A leucine in a loop just beyond a helix stood out on the target, ribonuclease VapC from Actinomycetota, and the heavy-chain loops of the starting antibody Fv gathered around it. All structures and binding outcomes here were computed, and none was measured.

Target sequence: MRLLVDTSVLIKWFHDAGESELAEARAIRDAHVRSELDAHVLDLAIYEVGNVLVRALKWTARDVGDQLDDLLEIVGPPLVMSKAWLREAAVLAERHALSFYDASWAATAAALRIPLVSADRRLLAAGLAETPSAVVDQLNLKIQ

Starting Fv: VH: QITLKESGPTLVKPTQTLTLTCTVSGFSVKKMPLHWIRQPPGKALEWLGVIWIKGNKDYNAAFMSRLTITKDNSKNQVVLTMNNMDPVDTATYYCARLDLMIMELAYWGQGTLVTVSS VL: DIQMTQSPSSLSASVGDRVTITCKASQDVSNALAWYQQKPGKAPKLLIYDADRLETGVPDRFSGSGYGTDFTFTISSLQPEDIATYFCQQSVSLPPTFGQGTKLEIK

Folding the sequences together gives this model.
């Protein structure tokens, strides 16, 4: 089982901001670590995570570097979009009134024919992603 | 559920020091920065400052000579102290935090009106 | 500091009308522009972030557009519950700064 995991879910793997679906997001991480599913990310996620840590939380450079290292160790090499995926992202952005960043997640998931798991309301409302809770239920994952 | 609530005196005399406390629940001030904003009656909101996770601060330059923000991680509280209050400092004072993905102030306390008069 | 200038300062419109509010930044803020709704005696409520993206639970009659220094907020069909003050805020740099607000009333 392969999943694309966007930044809104990835943040919950290592930071508790009191937002919903923390346990469900972490169940997906743990299932990936146990090789029960295969979680993938775009390279965009690395920049978005880094930007949140720097701008929203003002973490030190060392702590940011350490966290990005840990994330890459968990998920492995991130995916990089092809020309074809970028063109499809532009189509989806126009069709669904999405940012190009959100559309890039959706285009990648569509190109790989795998589910996108997200907490982003626009991706969910467009029918282009599933919630962490829906994925946990569909795959019967343990919540710890 | 994320909540923030400001508490403290509602009436302060000129030259006195204002102390307001923001008590939060549903998250930890150990893990999230907290911002203070005020709004004079009928006027624009004014950002006062932020206390970061490690306890370091950034203040609005217009207020930084009179302003101190501190926190107590064990009580889950952030404290605003503003010295030498003046009637122009009459305002509703809010504490607020970002939504991390949006990176905008999405969670606000109800606010507390502080009146500065003799 | 980046100054945010809104227009108009007040606006009166009928239910069903299209309402437009503008916000100008004194410097380039890219898309780091939010719109808030504030009802009397209440805290601000975030409606729009990144200039054009709706916050969760915000009706799609609300919209935003713009990039750089010129931004527009629109209510496509005004409803009675939309009576409030609306203001923009830039978040590109500290201190974040706010427009003076637009008070919206129903005729």
């Amino acid at each position: 089982m392969r999943l694309l995991v966007d930044t809104s879910v990835l943040i919950k793997w290592f930071h508790d901001a009191g937002e919903s679906e923390l346990a469900e997001a972490r169940a997906i991480r743990d299932a990936h670590v146990r090789s029960e599913l295969d979680a993938h990310v775009l390279d965009l996620a690395i920049y978005e995570v880094g930007n949140v840590l720097v701008r929203a939380l003002k973490w030190t450079a060392r702590d940011v570097g350490d966290q990005l290292d840990d994330l890459l160790e968990i998920v492995g090499p991130p995916l990089v979009m092809s020309k074809a995926w970028l063109r499809e992202a532009a189509v989806l952005a126009e069709r669904h009134a999405l940012s190009f960043y959100d559309a890039s997640w959706a285009a990648t998931a569509a190109a790989l024919r795998i589910p996108l798991v997200s907490a982003d309301r626009r991706l969910l409302a467009a029918g282009l992603a599933e919630t962490p809770s829906a994925v946990v239920d569909q795959l019967n994952l343990k919540i710890q | 559920q994320i909540t923030l609530k400001e508490s403290g005196p509602t009436l302060v005399k000129p030259t006195q020091t204002l102390t307001l406390t923001c008590t939060v629940s549903g998250f930890s001030v150990k893990k999230m920065p907290l911002h203070w904003i005020r709004q004079p009656p009928g006027k624009a909101l004014e950002w006062l400052g932020v206390i970061w996770i490690k306890g370091n601060k950034d203040y609005n330059a217009a207020f930084m000579s009179r302003l101190t923000i501190t926190k107590d991680n064990s009580k889950n509280q952030v404290v605003l102290t503003m010295n030498n209050m003046d009637p122009v400092d009459t305002a509703t004072y809010y504490c607020a935090r970002l939504d991390l993905m949006i990176m905008e102030l999405a969670y606000w306390g109800q606010g507390t009106l502080v009146t500065v008069s003799s | 500091d980046i100054q945010m200038t809104q227009s108009p300062s007040s606006l009166s419109a009928s239910v069903g009308d299209r309402v437009t509010i503008t916000c100008k930044a004194s410097q380039d803020v890219s898309n780091a522009l939010a719109w808030y709704q504030q009802k009397p005696g209440k805290a601000p409520k975030l409606l729009i972030y990144d200039a054009d993206r709706l916050e969760t639970g915000v009706p799609d009659r609300f919209s935003g557009s713009g990039y750089g220094t010129d931004f527009t907020f629109t209510i496509s069909s005004l409803q009675p519950e939309d009576i409030a003050t609306y203001f923009c805020q830039q978040s590109v740099s500290l201190p974040p700064t706010f427009g003076q607000g637009t008070k919206l009333e129903i005729k």

Numbering ran sequentially along each chain. The leucine, target L57, lay between basic R55 and K58, and a second target loop, H15 to E19, formed another side of the site. Each round modified the template, meaning the best design so far.

## Round 1

The changes were heavy-chain K to Q at position 31 and light-chain D to T at 52, R to S at 53 and S to V at 91. On this prediction, they would make binding stronger, and the variant became the template.

Heavy-chain Q31 kept the backbone hydrogen bond to target H15, adding a side-chain hydrogen bond and packing. Light-chain S53 gave up a salt bridge to target D102 but removed a positive charge beside target R122. Light-chain V91 gained a backbone hydrogen bond to target R55, while position 52 remained without steady contact. Better pairing and less repulsion may both have helped.

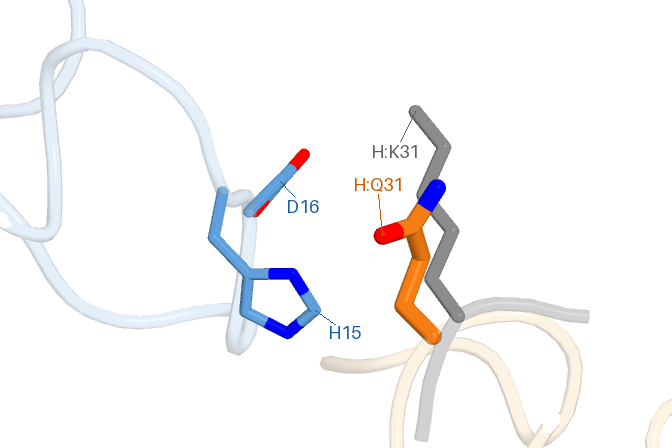
Heavy-chain K to Q at position 31, with the old side chain gray, the new one orange and target H15 and D16 blue. Each close-up shows one of several predicted models, with close polar atoms joined by dashes; only those that persist from model to model count as bonds in the text.

## Round 2

The heavy chain took F to Q at position 27, I to L at 53, D to S at 58 and Y to N at 107. Recognition of the target was predicted to deteriorate sharply, so the template stayed.

No reliable complex emerged. In the template, heavy-chain I53 had rested against target L57 and heavy-chain D58 had paired with target K58, while the other replaced residues only grazed the target. Losing the charge pair was one plausible cause.

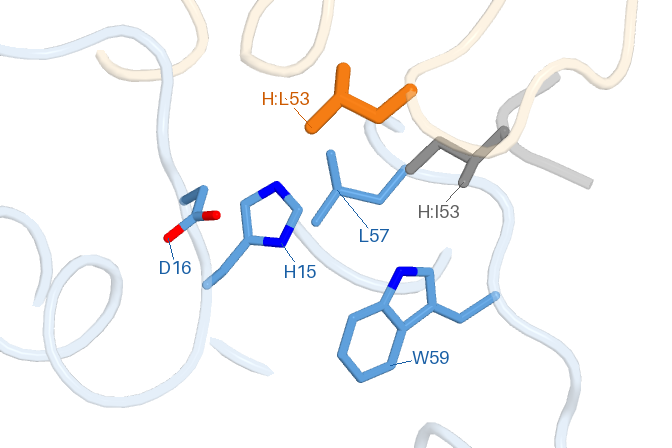
Heavy-chain I to L at position 53, with target H15, D16, L57 and W59.

## Round 3

The only change was light-chain S to G at position 93. The variant performed on par with the template in the model and was not kept. Both residues merely brushed target R55, suggesting that the serine hydroxyl contributed little.

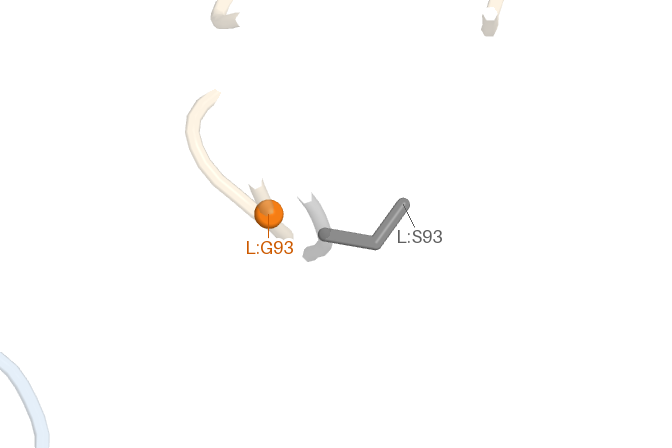
Light-chain S to G at position 93, with no target residue close enough to draw.

## Round 4

Heavy-chain N to D at position 56 would, on this prediction, strengthen binding, and it joined the template.

The asparagine had scarcely reached target K58, whereas the similarly sized aspartate formed a salt bridge, joining heavy-chain D58 at that lysine. The added charge probably explained the gain. Elsewhere, heavy-chain I2 met target G18, and heavy-chain M103 traded target R55 for N51.

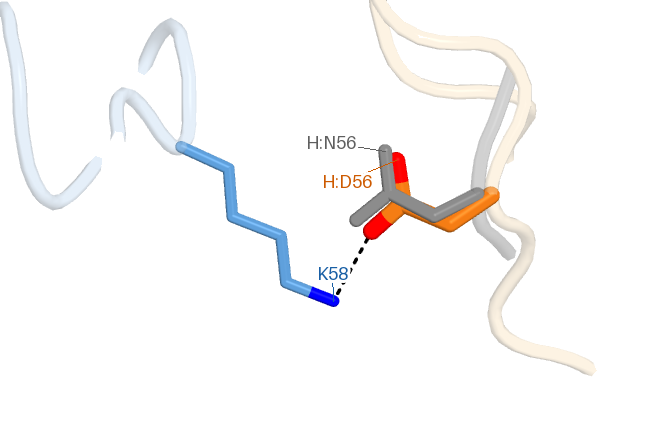
Heavy-chain N to D at position 56, with target K58.

## Round 5

The heavy-chain changes were Q to M at position 31, R to S at 97, D to T at 99 and M to G at 103. Were they made, recognition would be expected to deteriorate greatly, and they were dropped.

The variant could not be placed with confidence. It lacked the side chains that had hydrogen-bonded to target H15, held target A17 and E19, and covered target N51 and V52. Any of those losses could have mattered.

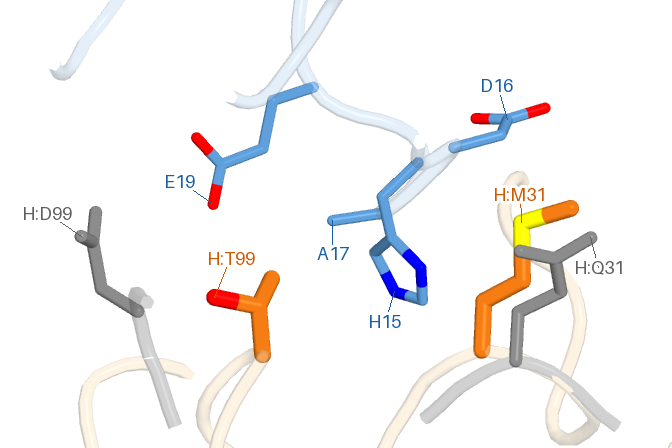
Heavy-chain Q to M at position 31 and D to T at 99, laid onto the template's pose, with target H15, D16, A17 and E19.

## Round 6

Heavy-chain G to H at position 26, F to N at 27 and Q to N at 31 accompanied light-chain L to W at 54. The variant was predicted to perform far worse than the template and was set aside.

The new asparagines hydrogen-bonded to the target backbone across D16 to G18, and the tryptophan met target A97. However, heavy-chain D56 lost its salt bridge to target K58, and heavy-chain M32 and R97 lost their contacts with target A17. The new interactions apparently did not repay those losses.

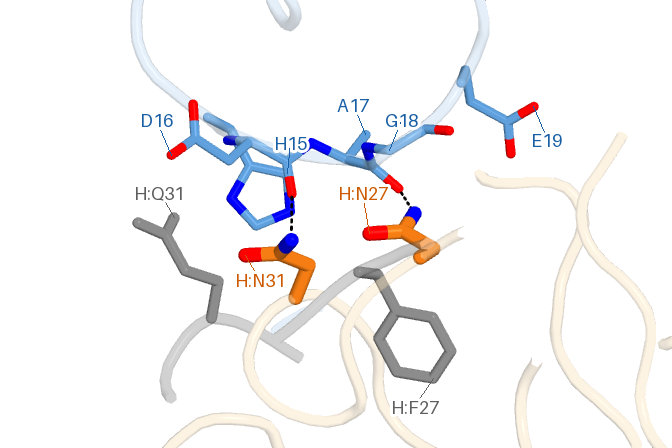
Heavy-chain Q to N at position 31 and F to N at 27, with target H15 through E19.

## Round 7

This round combined heavy-chain F to L at position 27, K to R at 54 and D to T at 56 with light-chain V to L at 92. On this prediction, binding would be much weaker, so nothing carried forward.

The binding geometry was uncertain. Neutral threonine could not retain the salt bridge to target K58, and arginine might have suited target D63 less well than lysine, but neither effect was isolated.

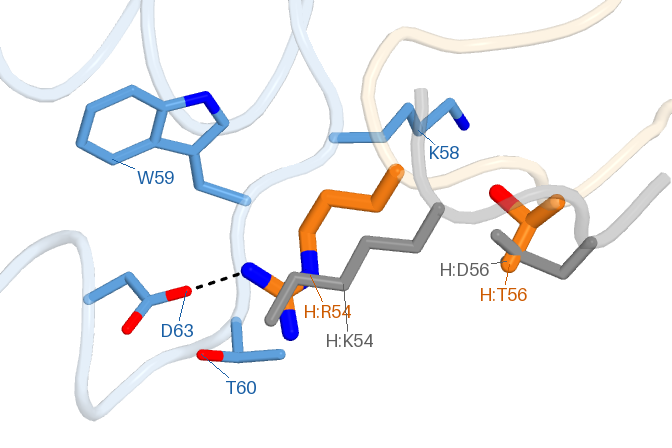
Heavy-chain K to R at position 54 and D to T at 56, with target K58, W59, T60 and D63.

## Round 8

The heavy chain received Q to D at position 31, L to F at 98, D to S at 99 and L to D at 100. Recognition was predicted to deteriorate, and the template stood.

Heavy-chain L100 had nestled against target A17, V52 and L57. The aspartate replacing it paired with target K12 but sat near acidic target E19. Heavy-chain D31 likewise approached target D16 and kept only the backbone bond to H15, while heavy-chain F98 still covered target A56. Lost hydrophobic packing and new repulsion probably outweighed the salt bridge.

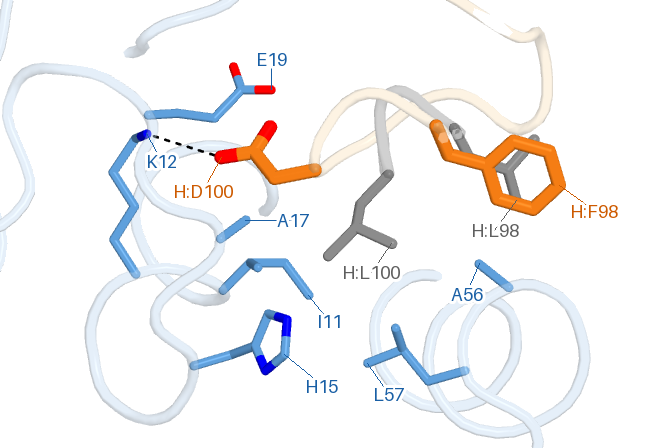
Heavy-chain L to D at position 100 and L to F at 98, with target K12, A17, E19, A56 and L57.

## Round 9

The changes were heavy-chain D to G at position 99 and L to F at 105, with light-chain V to E at 92. Against the target, the modelled variant performed better than the template and replaced it.

Glycine removed a negative charge beside target E19. Neighbouring heavy-chain L100 gained packing with target I11 and H15 and a backbone hydrogen bond to E19. Heavy-chain position 105 still lacked steady target contact, and light-chain E92 retained the backbone bond to target R55. Less repulsion and more flexibility may have let the loop settle, although the glycine was not tested alone.

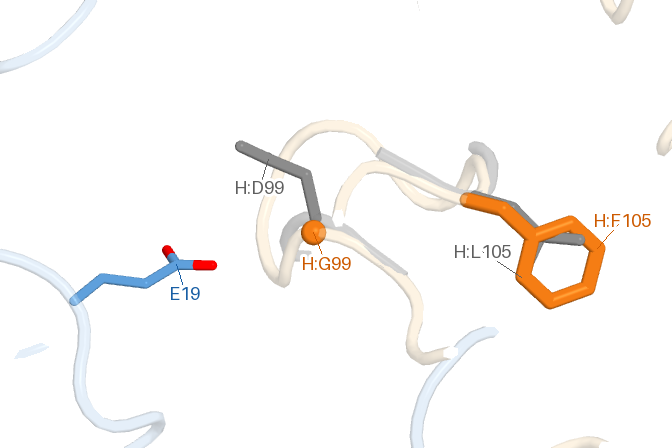
Heavy-chain D to G at position 99 and L to F at 105, with target E19.

## Round 10

Heavy-chain I to F at position 53, D to W at 56 and L to W at 100 would, by this calculation, weaken binding greatly. They were discarded.

No dependable arrangement was found. Tryptophan may have been too bulky for the leucine's place among target I11, H15 and V52, and the acid at heavy-chain position 56 that had paired with target K58 was also gone.

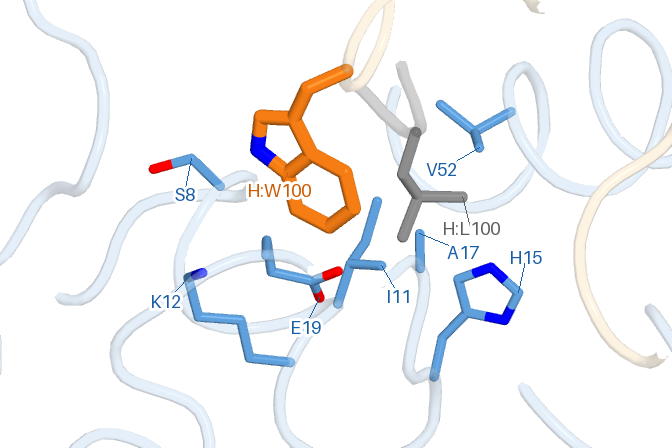
Heavy-chain L to W at position 100, with target I11, H15, A17, E19 and V52.

## Round 11

The heavy chain took P to D at position 33, R to G at 97 and L to F at 100. Recognition was expected to deteriorate severely, leaving the template in place.

Without a trustworthy structure, only the old contacts offered clues. The changes put charge where proline had touched target L57, removed the arginine holding target A17 and E19, and enlarged a well-packed leucine. Each could have contributed.

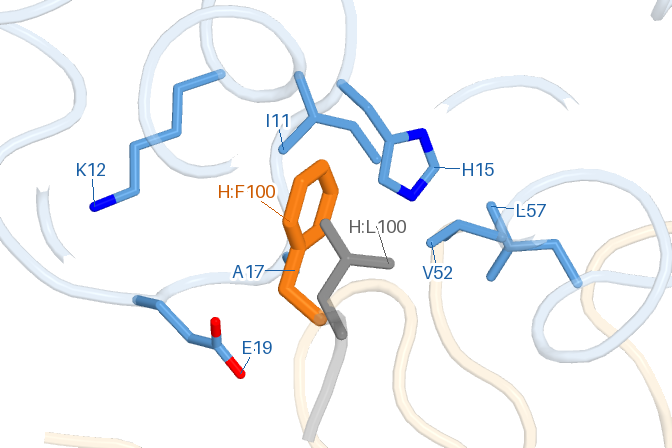
Heavy-chain L to F at position 100, laid onto the template's pose, with target I11, H15, A17, V52 and L57.

## Round 12

Heavy-chain W to F at position 52 and I to W at 53 came with light-chain S to R at 53 and S to F at 93. The variant performed far below the template in the prediction and was not retained.

Heavy-chain F52 still lay against target L57 and K58, and heavy-chain W53 gained contacts with target W59 and the L57 backbone. Yet heavy-chain D56 lost target K58, and heavy-chain Q31 lost its side-chain bond to target H15. The restored light-chain R53 paired with target D102 and D120 but again crowded positive R122. Disturbed neighbouring contacts and renewed repulsion were possible causes.

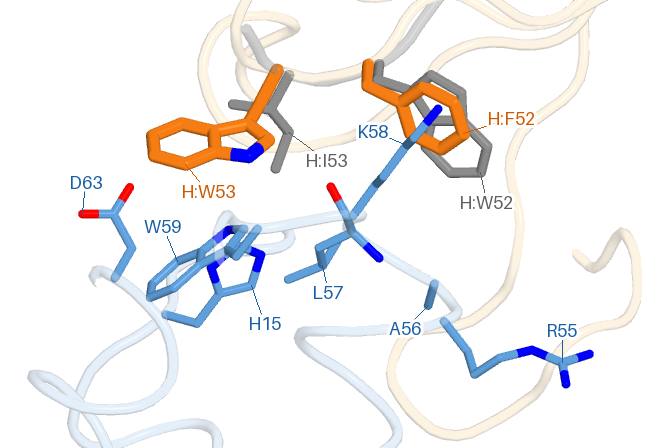
Heavy-chain W to F at position 52 and I to W at 53, with target H15, L57, K58 and W59.

## Round 13

The changes were heavy-chain D to R at position 58 and light-chain L to Y at 54 and S to Y at 93. On this prediction, they would make binding far weaker, and none was kept.

The charge reversal abolished a salt bridge to target K58, the likeliest cost, and heavy-chain L98 left target A56. Light-chain Y54 gained packing against target R121, while light-chain Y93 found no lasting contact.

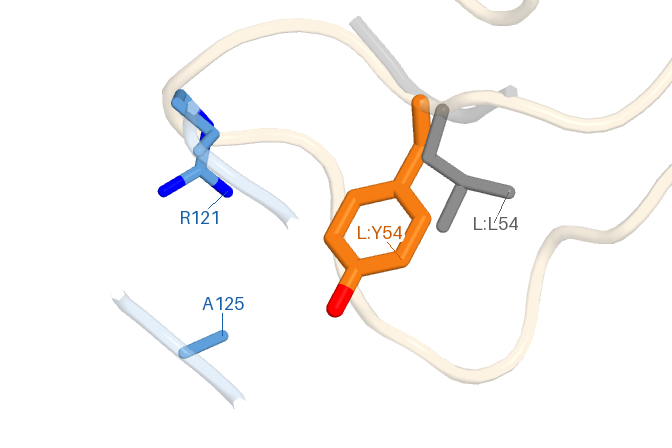
Light-chain L to Y at position 54, with target R121 and A125.

## Round 14

Heavy-chain Q to G at position 31 and M to L at 101 accompanied light-chain N to D at 31 and S to E at 93. Recognition was predicted to decline, so the template remained.

Glycine kept only the backbone bond to target H15. Leucine touched target T7 and S8 but missed I11, which the longer methionine had reached. Neither new light-chain acid engaged the target steadily, so the heavy-chain losses seemed the better explanation.

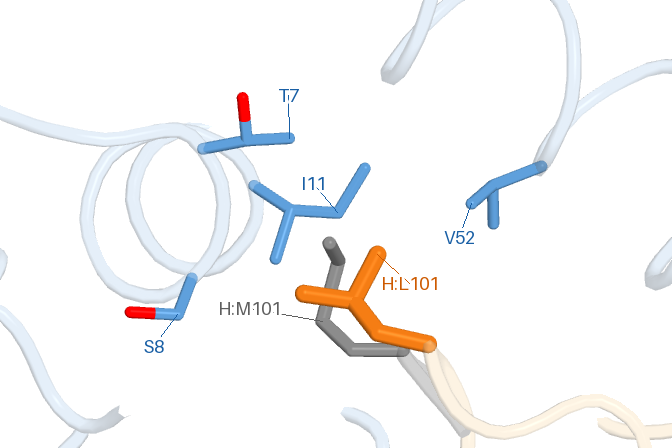
Heavy-chain M to L at position 101, with target T7, S8, I11 and V52.

## Round 15

The single change was heavy-chain R to I at position 97. The computed variant performed far worse than the template and was dropped.

Arginine had hydrogen-bonded to the target A17 backbone and formed a salt bridge with E19, whereas isoleucine made no stable contact. Heavy-chain M32 also lost target L57, and heavy-chain L100 lost target I11. New packing along target D16 to G18 did not compensate, suggesting that the arginine helped position its neighbours.

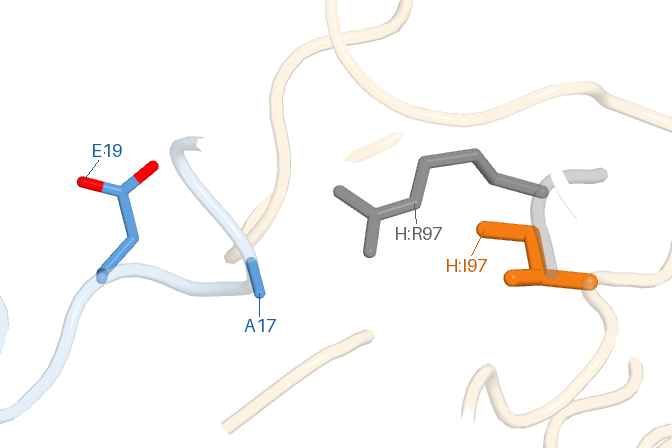
Heavy-chain R to I at position 97, with target A17 and E19.

## The final design

The round 9 template was the best overall, predicted to bind far better than the start. It carried heavy-chain Q31, D56, G99 and F105 and light-chain T52, S53, V91 and E92.

Final Fv: VH: QITLKESGPTLVKPTQTLTLTCTVSGFSVKQMPLHWIRQPPGKALEWLGVIWIKGDKDYNAAFMSRLTITKDNSKNQVVLTMNNMDPVDTATYYCARLGLMIMEFAYWGQGTLVTVSS VL: DIQMTQSPSSLSASVGDRVTITCKASQDVSNALAWYQQKPGKAPKLLIYDATSLETGVPDRFSGSGYGTDFTFTISSLQPEDIATYFCQQVESLPPTFGQGTKLEIK

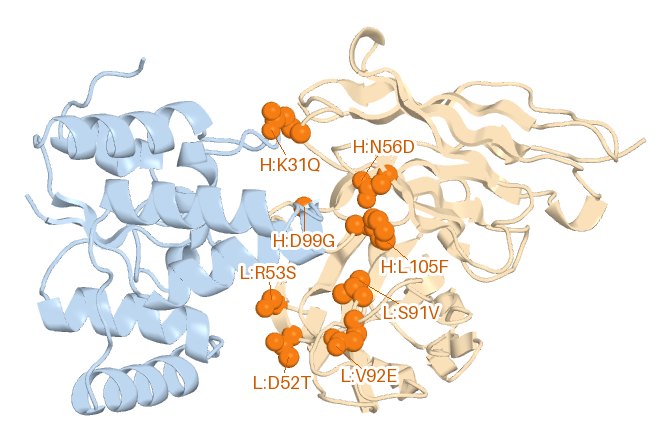
The whole final complex, with the target pale blue, the binder pale orange and side chains differing from the start as orange spheres.

The predictions favored a hydrophobic centre bordered by matched charges. Single changes gave the firmest evidence, supporting heavy-chain arginine at 97 for target A17 and E19, and heavy-chain aspartate at 56 for target K58.

Contacts and grouped changes suggested the rest. Heavy-chain M32, P33, W52 and L100 supplied nonpolar surfaces around target L57, and heavy-chain L98, M101 and M103 covered the adjacent helices. The favored heavy chain also offered an acid at 58 for target K58, lysine at 54 for target D63, glutamine at 31 for target H15 and glycine at 99 beside target E19. The light chain contributed mainly backbone hydrogen bonds, to target R55 and R121.

The predictions argued against aromatic or acidic residues at heavy-chain position 100, like charges beside target D16, E19 or R122, and new peripheral contacts gained at the expense of the salt bridges to target E19 and K58.